# Mutating a nanobody against an HPt domain

The target was an HPt domain-containing protein from Candidatus Marinimicrobia.

Target sequence: MTEDYLNDPEFIIIRREYLDDLRAKAPENLASAQAGNFEPVRTFGHNLKGNGTSFGFQRISELGADIEKAAIEGAQDILLDRLPKLIEFLGEVTL

Starting nanobody, numbered sequentially along the chain: EVQLVESGGGLVQAGGSLRLSCVASGITISGYPLAWYRQPPGNERDWVATIIPGFTVYADSVKGRFTVSRDNAKNTLYLQMNSLEPEDTATYYCWDYKNQIWGQGTLVTVSS

Structure prediction before any mutation:
């Protein structure tokens, strides 16, 4: 019952828009992490963590949590691991 | 012309409640996918909830506290916000997915 909405034709369109927005933002956030600018990356991770599962992508929420935590802690090495994994996942998923 | 006009924002103490309105013109909201977003001070817009005919989906941070409803006779979308926290402080926006139109926003400030 709670998962029925994920396959609604109108919500599938909205889910595609969500993915397309992330595809545009994830490389920008990787560049920010490479430059040592972690504050926008923290916000990006926070939003991924809070939204991913609701749009049907638990993996996005999991990566978002890792990204937010790493950005708070200044763990650049973790960010440079996780953001490419997010980009890879976004390239593999299709609706 | 499609317009969305938010209202009902204001100052409220933590634990309080507030109901926001989004009045639509140029569309009939009963058949439209609409959303609430919010933008905390100094941060990017963050998704709050989406309403589609037949169901509503909420962000994890607001589940159980916020409720979206429609009044088709008034062509108005509502956001009932209960158990407000300082972290809910933001400008709240209504979003029309089909026309890609934002409202002008209404400011909610939750004081501790």

All structures and binding effects described here were computed, and none were measured.

## Trial 1: Val57Tyr

Val57, in the binder's CDR2, packed against the target's Tyr5, Phe11 and Ser54. After Val57Tyr, the binder was predicted to hold the target more loosely than the baseline, the best design so far. No reliable pose emerged, perhaps because the ring needed more room than this site offered.

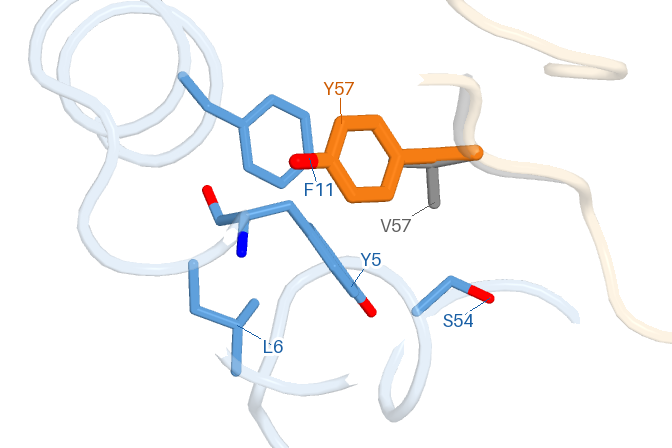
Val57Tyr overlaid on the baseline pose near target Tyr5, Leu6, Phe11 and Ser54, with the old side chain gray, the new one orange and target residues blue. These views use one predicted model apiece and draw its polar contacts as dashes; only those that persist from model to model count as bonds in the text.

## Trial 2: Pro33Asp + Tyr97Trp

Pro33 in CDR1 grazed target Glu10 and Ile14, while Tyr97 in CDR3 rested on Ile14. Modelling gave reason to expect weaker binding from this pair. The binder's placement became uncertain. Aspartate may have repelled Glu10, or tryptophan may have been too bulky, but the effects could not be separated.

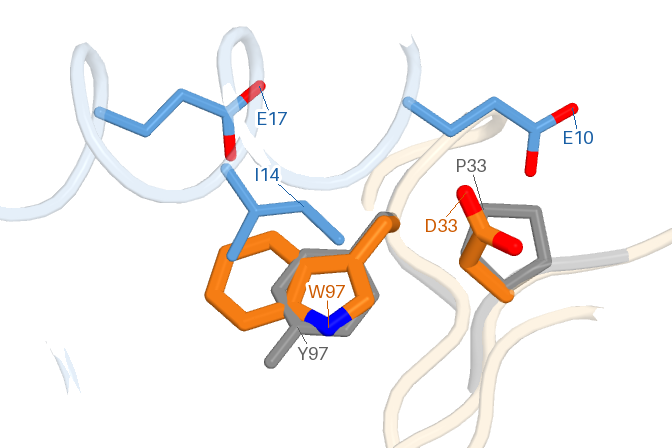
Pro33Asp + Tyr97Trp overlaid on the baseline pose near target Glu10, Ile14 and Glu17.

## Trial 3: Val57Phe

Phenylalanine replaced the valine nestled against target Tyr5, Phe11 and Ser54. Val57Phe weakened predicted binding. Again there was no dependable pose. Since phenylalanine lacks tyrosine's hydroxyl, their shared bulk seemed the likelier problem.

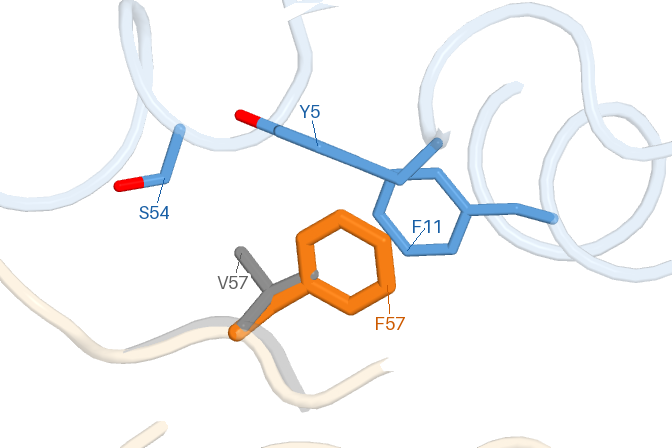
Val57Phe overlaid on the baseline pose near target Tyr5, Phe11 and Ser54.

## Trial 4: Pro33Ser

The binder's Pro33 made only glancing contact with target Glu10 and Ile14. By prediction, Pro33Ser made the nanobody a far tighter binder, and it became the baseline. Serine packed against Glu10 and hydrogen-bonded to it. Its small, uncharged side chain probably suited the carboxylate by supplying a donor that proline lacks.

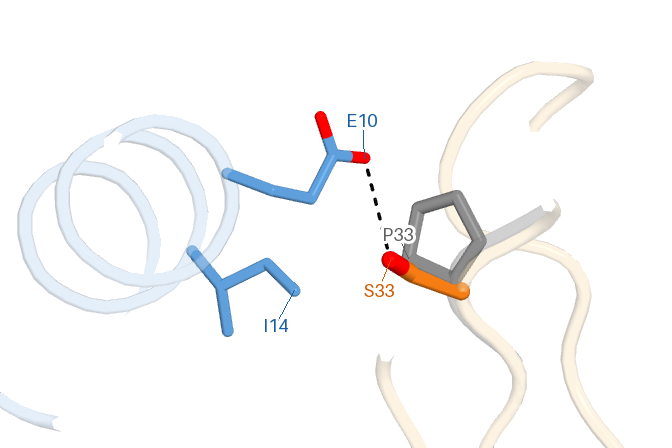
Pro33Ser beside target Glu10 and Ile14.

## Trial 5: Gln100Arg

Gln100 in CDR3 only brushed target Glu17. Gln100Arg appeared beneficial to computed binding and joined Ser33 in the baseline. Arginine formed a salt bridge with Glu17, and its reach and positive charge likely explained the gain. Elsewhere, the binder's framework Asp46 picked up a hydrogen bond to target Asn51.

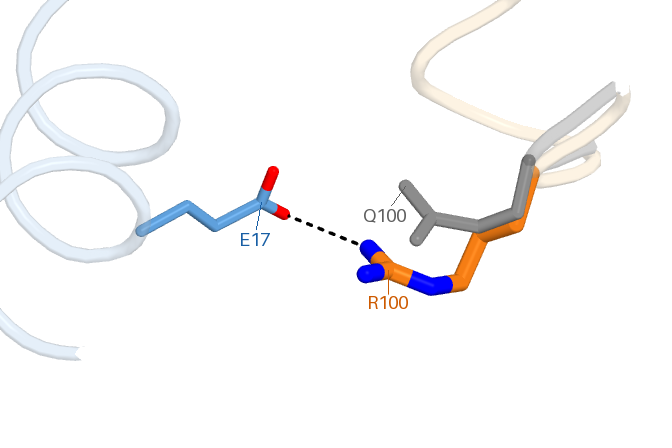
Gln100Arg beside target Glu17.

## Trial 6: Ile52Phe

Ile52 in CDR2 lay against target Glu10, Phe11 and Ile14. Once Ile52Phe was made, the modelled interaction was severely undermined. The complex had no trustworthy arrangement. Both side chains are hydrophobic, so the rigid ring may simply have been the wrong size or shape.

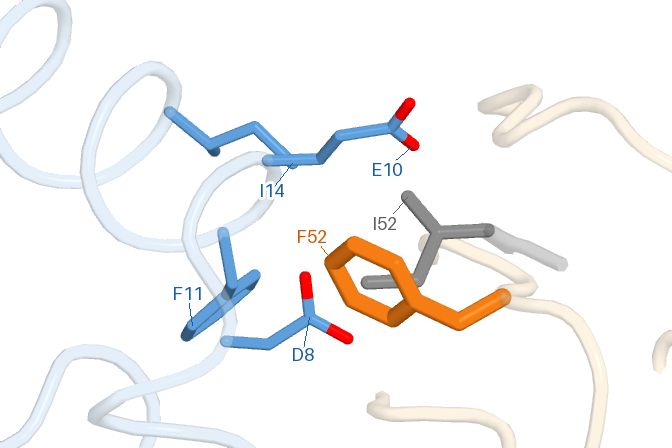
Ile52Phe with target Asp8, Glu10, Phe11 and Ile14.

## Trial 7: Val57Ile

This mutation added one carbon to the valine touching target Tyr5, Phe11 and Ser54. Afterward, the binder was expected to grip the target more loosely than the baseline did. Isoleucine kept the same partners, but the binder's Ile52 lost its packing on target Phe11 and gained contact with Asp8. Even a little extra volume may have disturbed the neighboring fit.

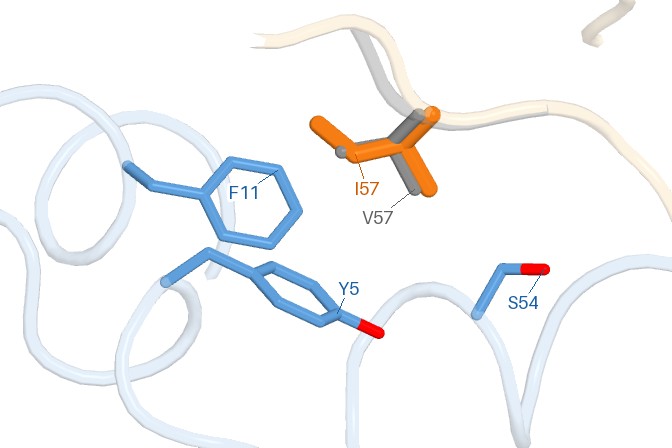
Val57Ile with target Tyr5, Phe11 and Ser54.

## Trial 8: Val57Thr + Ala59Asn

Val57 sat against target Tyr5, Phe11 and Ser54, and Ala59, also in CDR2, skimmed Gly50, Asn51 and Ser54. The calculations gave reason to expect much weaker binding from the two mutations.

Thr57 retained only Phe11, while Asn59 packed on Gly50. The binder's Ile52 gained contact with target Asp8, and its Asp46 lost the hydrogen bond to Asn51. Threonine is about valine's size, so its polarity may have suited the aromatic patch poorly, though Asn59 could also have contributed.

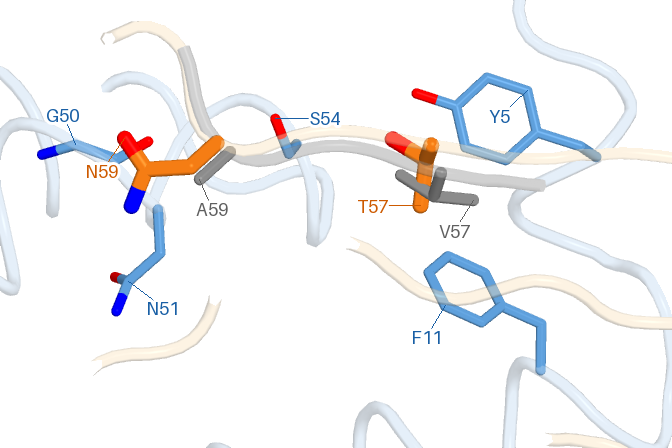
Val57Thr + Ala59Asn with target Tyr5, Phe11, Gly50, Asn51 and Ser54.

## Trial 9: Tyr32Arg + Pro53Arg

Neither Tyr32 in CDR1 nor Pro53 in CDR2 touched the target consistently. Together, the mutations made predicted binding stronger, and both entered the baseline. Arg53 formed salt bridges with target Asp8 and Glu10, while Arg32 found no steady partner. Charge pairing at position 53 was a plausible explanation, although this trial did not isolate it.

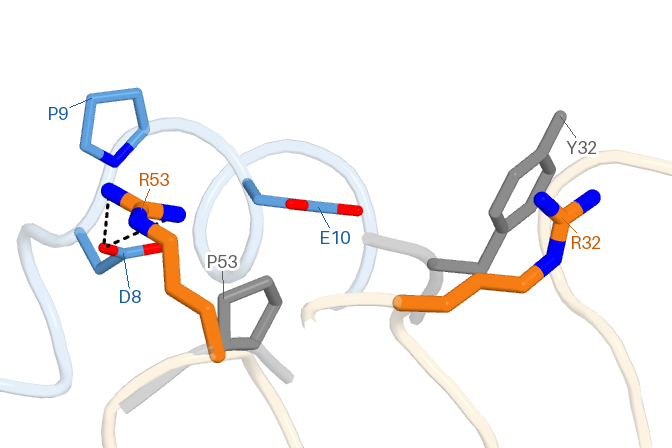
Tyr32Arg + Pro53Arg near target Asp8, Pro9 and Glu10.

## Trial 10: Tyr58Asp + Ala59Tyr

Tyr58 in CDR2 hydrogen-bonded through its backbone to target Ser54, and Ala59 lightly touched Gly50, Asn51 and Ser54. In the model, this pair made the nanobody a far looser binder than the baseline.

Asp58 kept the backbone bond. Tyr59 hydrogen-bonded to target His46, including its backbone, and packed on Gly50 and Asn51, while the binder's Asp46 lost its bond to Asn51. These contacts did not readily explain so large a drop.

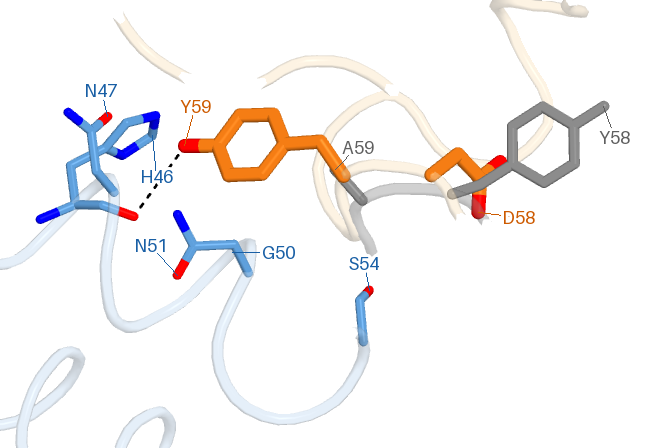
Tyr58Asp + Ala59Tyr with target His46, Asn47, Gly50, Asn51 and Ser54.

## Trial 11: Arg53Leu

The binder's Arg53 paired with target Asp8 and Glu10. Arg53Leu appeared detrimental to predicted binding. Leucine, which cannot form salt bridges, made no lasting target contact. With Arg32 still present, this supported the idea that Arg53 itself contributed.

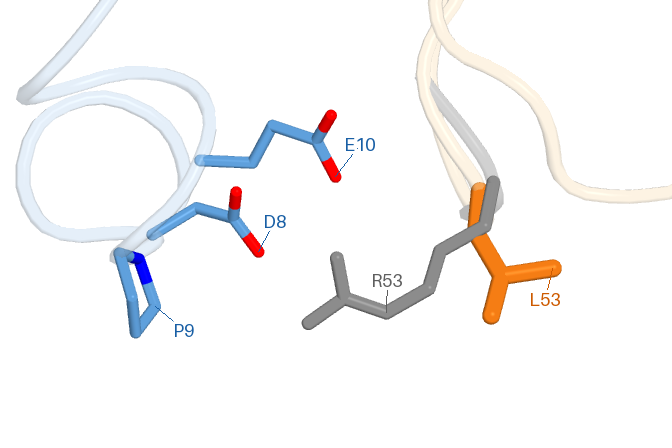
Arg53Leu near target Asp8, Pro9 and Glu10.

## Trial 12: Val57Tyr

Val57 still contacted target Tyr5, Phe11 and Ser54, now in a binder carrying Arg32, Ser33, Arg53 and Arg100. Once tyrosine was substituted, the computed interaction was badly undermined. The pose was again unresolved, suggesting that gains elsewhere could not offset crowding here.

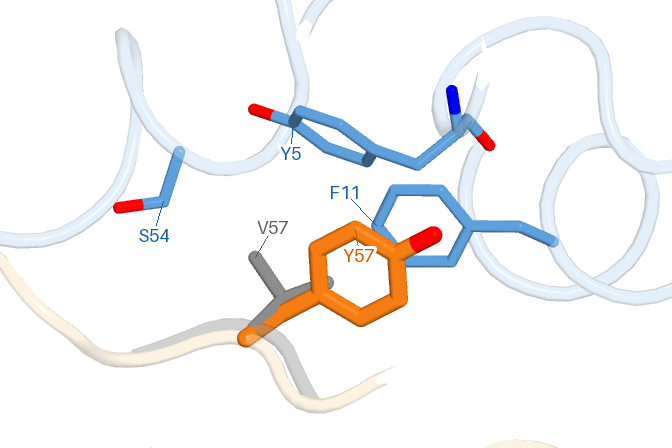
Val57Tyr overlaid on the baseline pose beside target Tyr5, Phe11 and Ser54.

## Trial 13: Ala59Tyr

Ala59, at the fringe of target Gly50, Asn51 and Ser54, was changed alone. After Ala59Tyr, the binder was predicted to hold on about as tightly as the baseline, so alanine stayed.

Tyr59 again hydrogen-bonded to target His46 and packed on Gly50 and Asn51. However, the binder's framework Asn43 let go of target Thr43, and its Asp46 traded packing on Asn47 for a hydrogen bond. Gains and losses may have cancelled. This also implicated Tyr58Asp, alone or combined with Tyr59, in trial 10's decline.

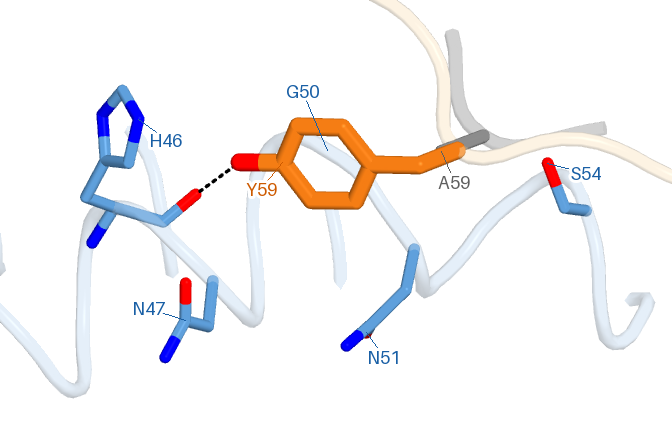
Ala59Tyr with target His46, Asn47, Gly50, Asn51 and Ser54.

## Trial 14: Tyr97Leu + Arg100Gln

In CDR3, Tyr97 leaned on target Ile14 and Arg100 paired with Glu17. There was reason, from the modelling, to expect much weaker binding after these mutations.

Leu97 packed on Glu10 and Ile14, but Gln100 merely grazed Glu17. The binder's Thr50 and Asp60 gained contacts with target Phe11 and Thr53, respectively, while its Asn43 left Thr43 and its Asp46 stopped packing on Asn47. Given trial 5, losing the salt bridge probably mattered, but leucine's share remained unknown.

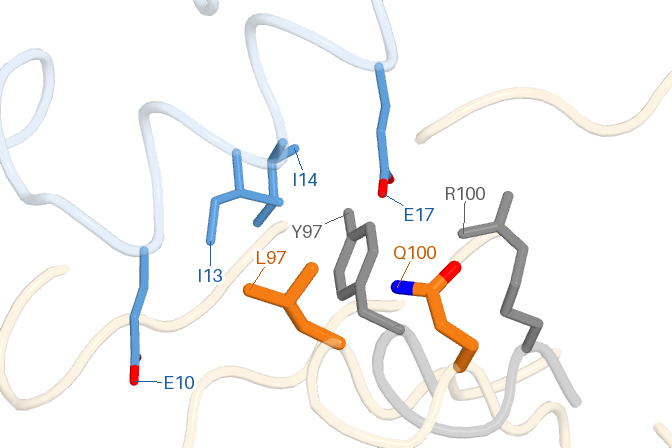
Tyr97Leu + Arg100Gln with target Glu10, Ile13, Ile14 and Glu17.

## Trial 15: Ser33Pro

Ser33, which packed against and hydrogen-bonded to target Glu10, reverted to proline. This appeared inconsequential for predicted binding, and the baseline kept serine.

Proline packed on Glu10 without the hydrogen bond. The binder's Arg53 lost its bridge to target Asp8, while its Glu44 gained a hydrogen bond to Asn47. Serine's large earlier benefit thus seemed to depend on context, perhaps because Arg53 now also engaged Glu10.

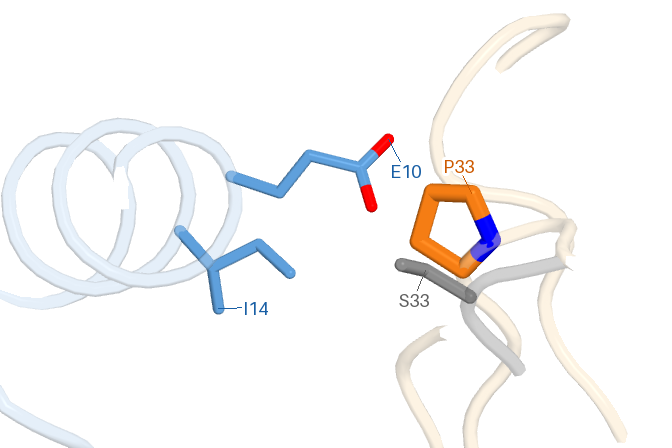
Ser33Pro beside target Glu10 and Ile14.

## Trial 16: Phe55Ile

The binder's Phe55, in CDR2, covered target Tyr5, Asp8 and Phe11. Phe55Ile loosened the predicted hold and was not kept. Isoleucine reached only Tyr5, suggesting that the broad ring was needed to span this patch.

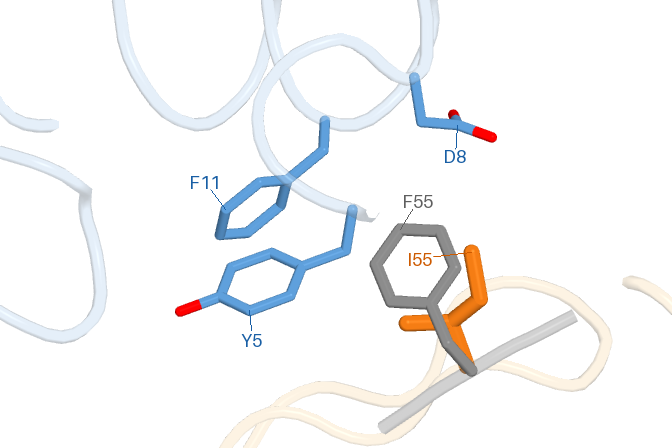
Phe55Ile with target Tyr5, Asp8 and Phe11.

## What this target wants from a binder

The best design was the one from trial 9, carrying Tyr32Arg + Pro33Ser + Pro53Arg + Gln100Arg. It had a confidently modelled interface and was predicted to bind far more strongly than the starting nanobody.

Final sequence: EVQLVESGGGLVQAGGSLRLSCVASGITISGRSLAWYRQPPGNERDWVATIIRGFTVYADSVKGRFTVSRDNAKNTLYLQMNSLEPEDTATYYCWDYKNRIWGQGTLVTVSS

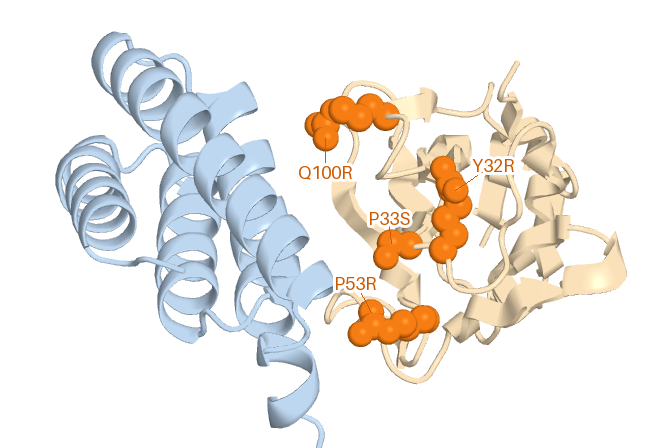
The whole final complex, with the target pale blue, the binder pale orange and side chains that differ from the start as orange spheres.

The predictions favored closely fitted hydrophobic side chains over target Tyr5, Phe11 and Ile14: isoleucine at binder position 52, an aromatic ring at 55 and valine at 57. Tyr97 also packed on Ile14, though it was never changed alone.

Around that patch, they favored arginine at binder positions 53 and 100, facing target Asp8 and Glu10 on one side and Glu17 on the other. Serine at 33 suited Glu10, but mattered little once the later arginines were present. Arg32 had no demonstrated role.

The binder's framework supplied further contacts, untested by mutation: Asn43 with target Arg42 and Thr43, Asp46 with Asn47 and Asn51, Trp47 with Asn51, Ser54 and Phe55, and Asp60 with Gly50. In CDR2, the backbone of Tyr58 bonded to target Ser54.

The predictions argued against extra bulk at binder positions 52 and 57, trading the ring at 55 for isoleucine, and removing the positive charge at 53 or 100. Aspartate at 33 or 58 and threonine at 57 were suspect too, though each was tried only alongside another mutation.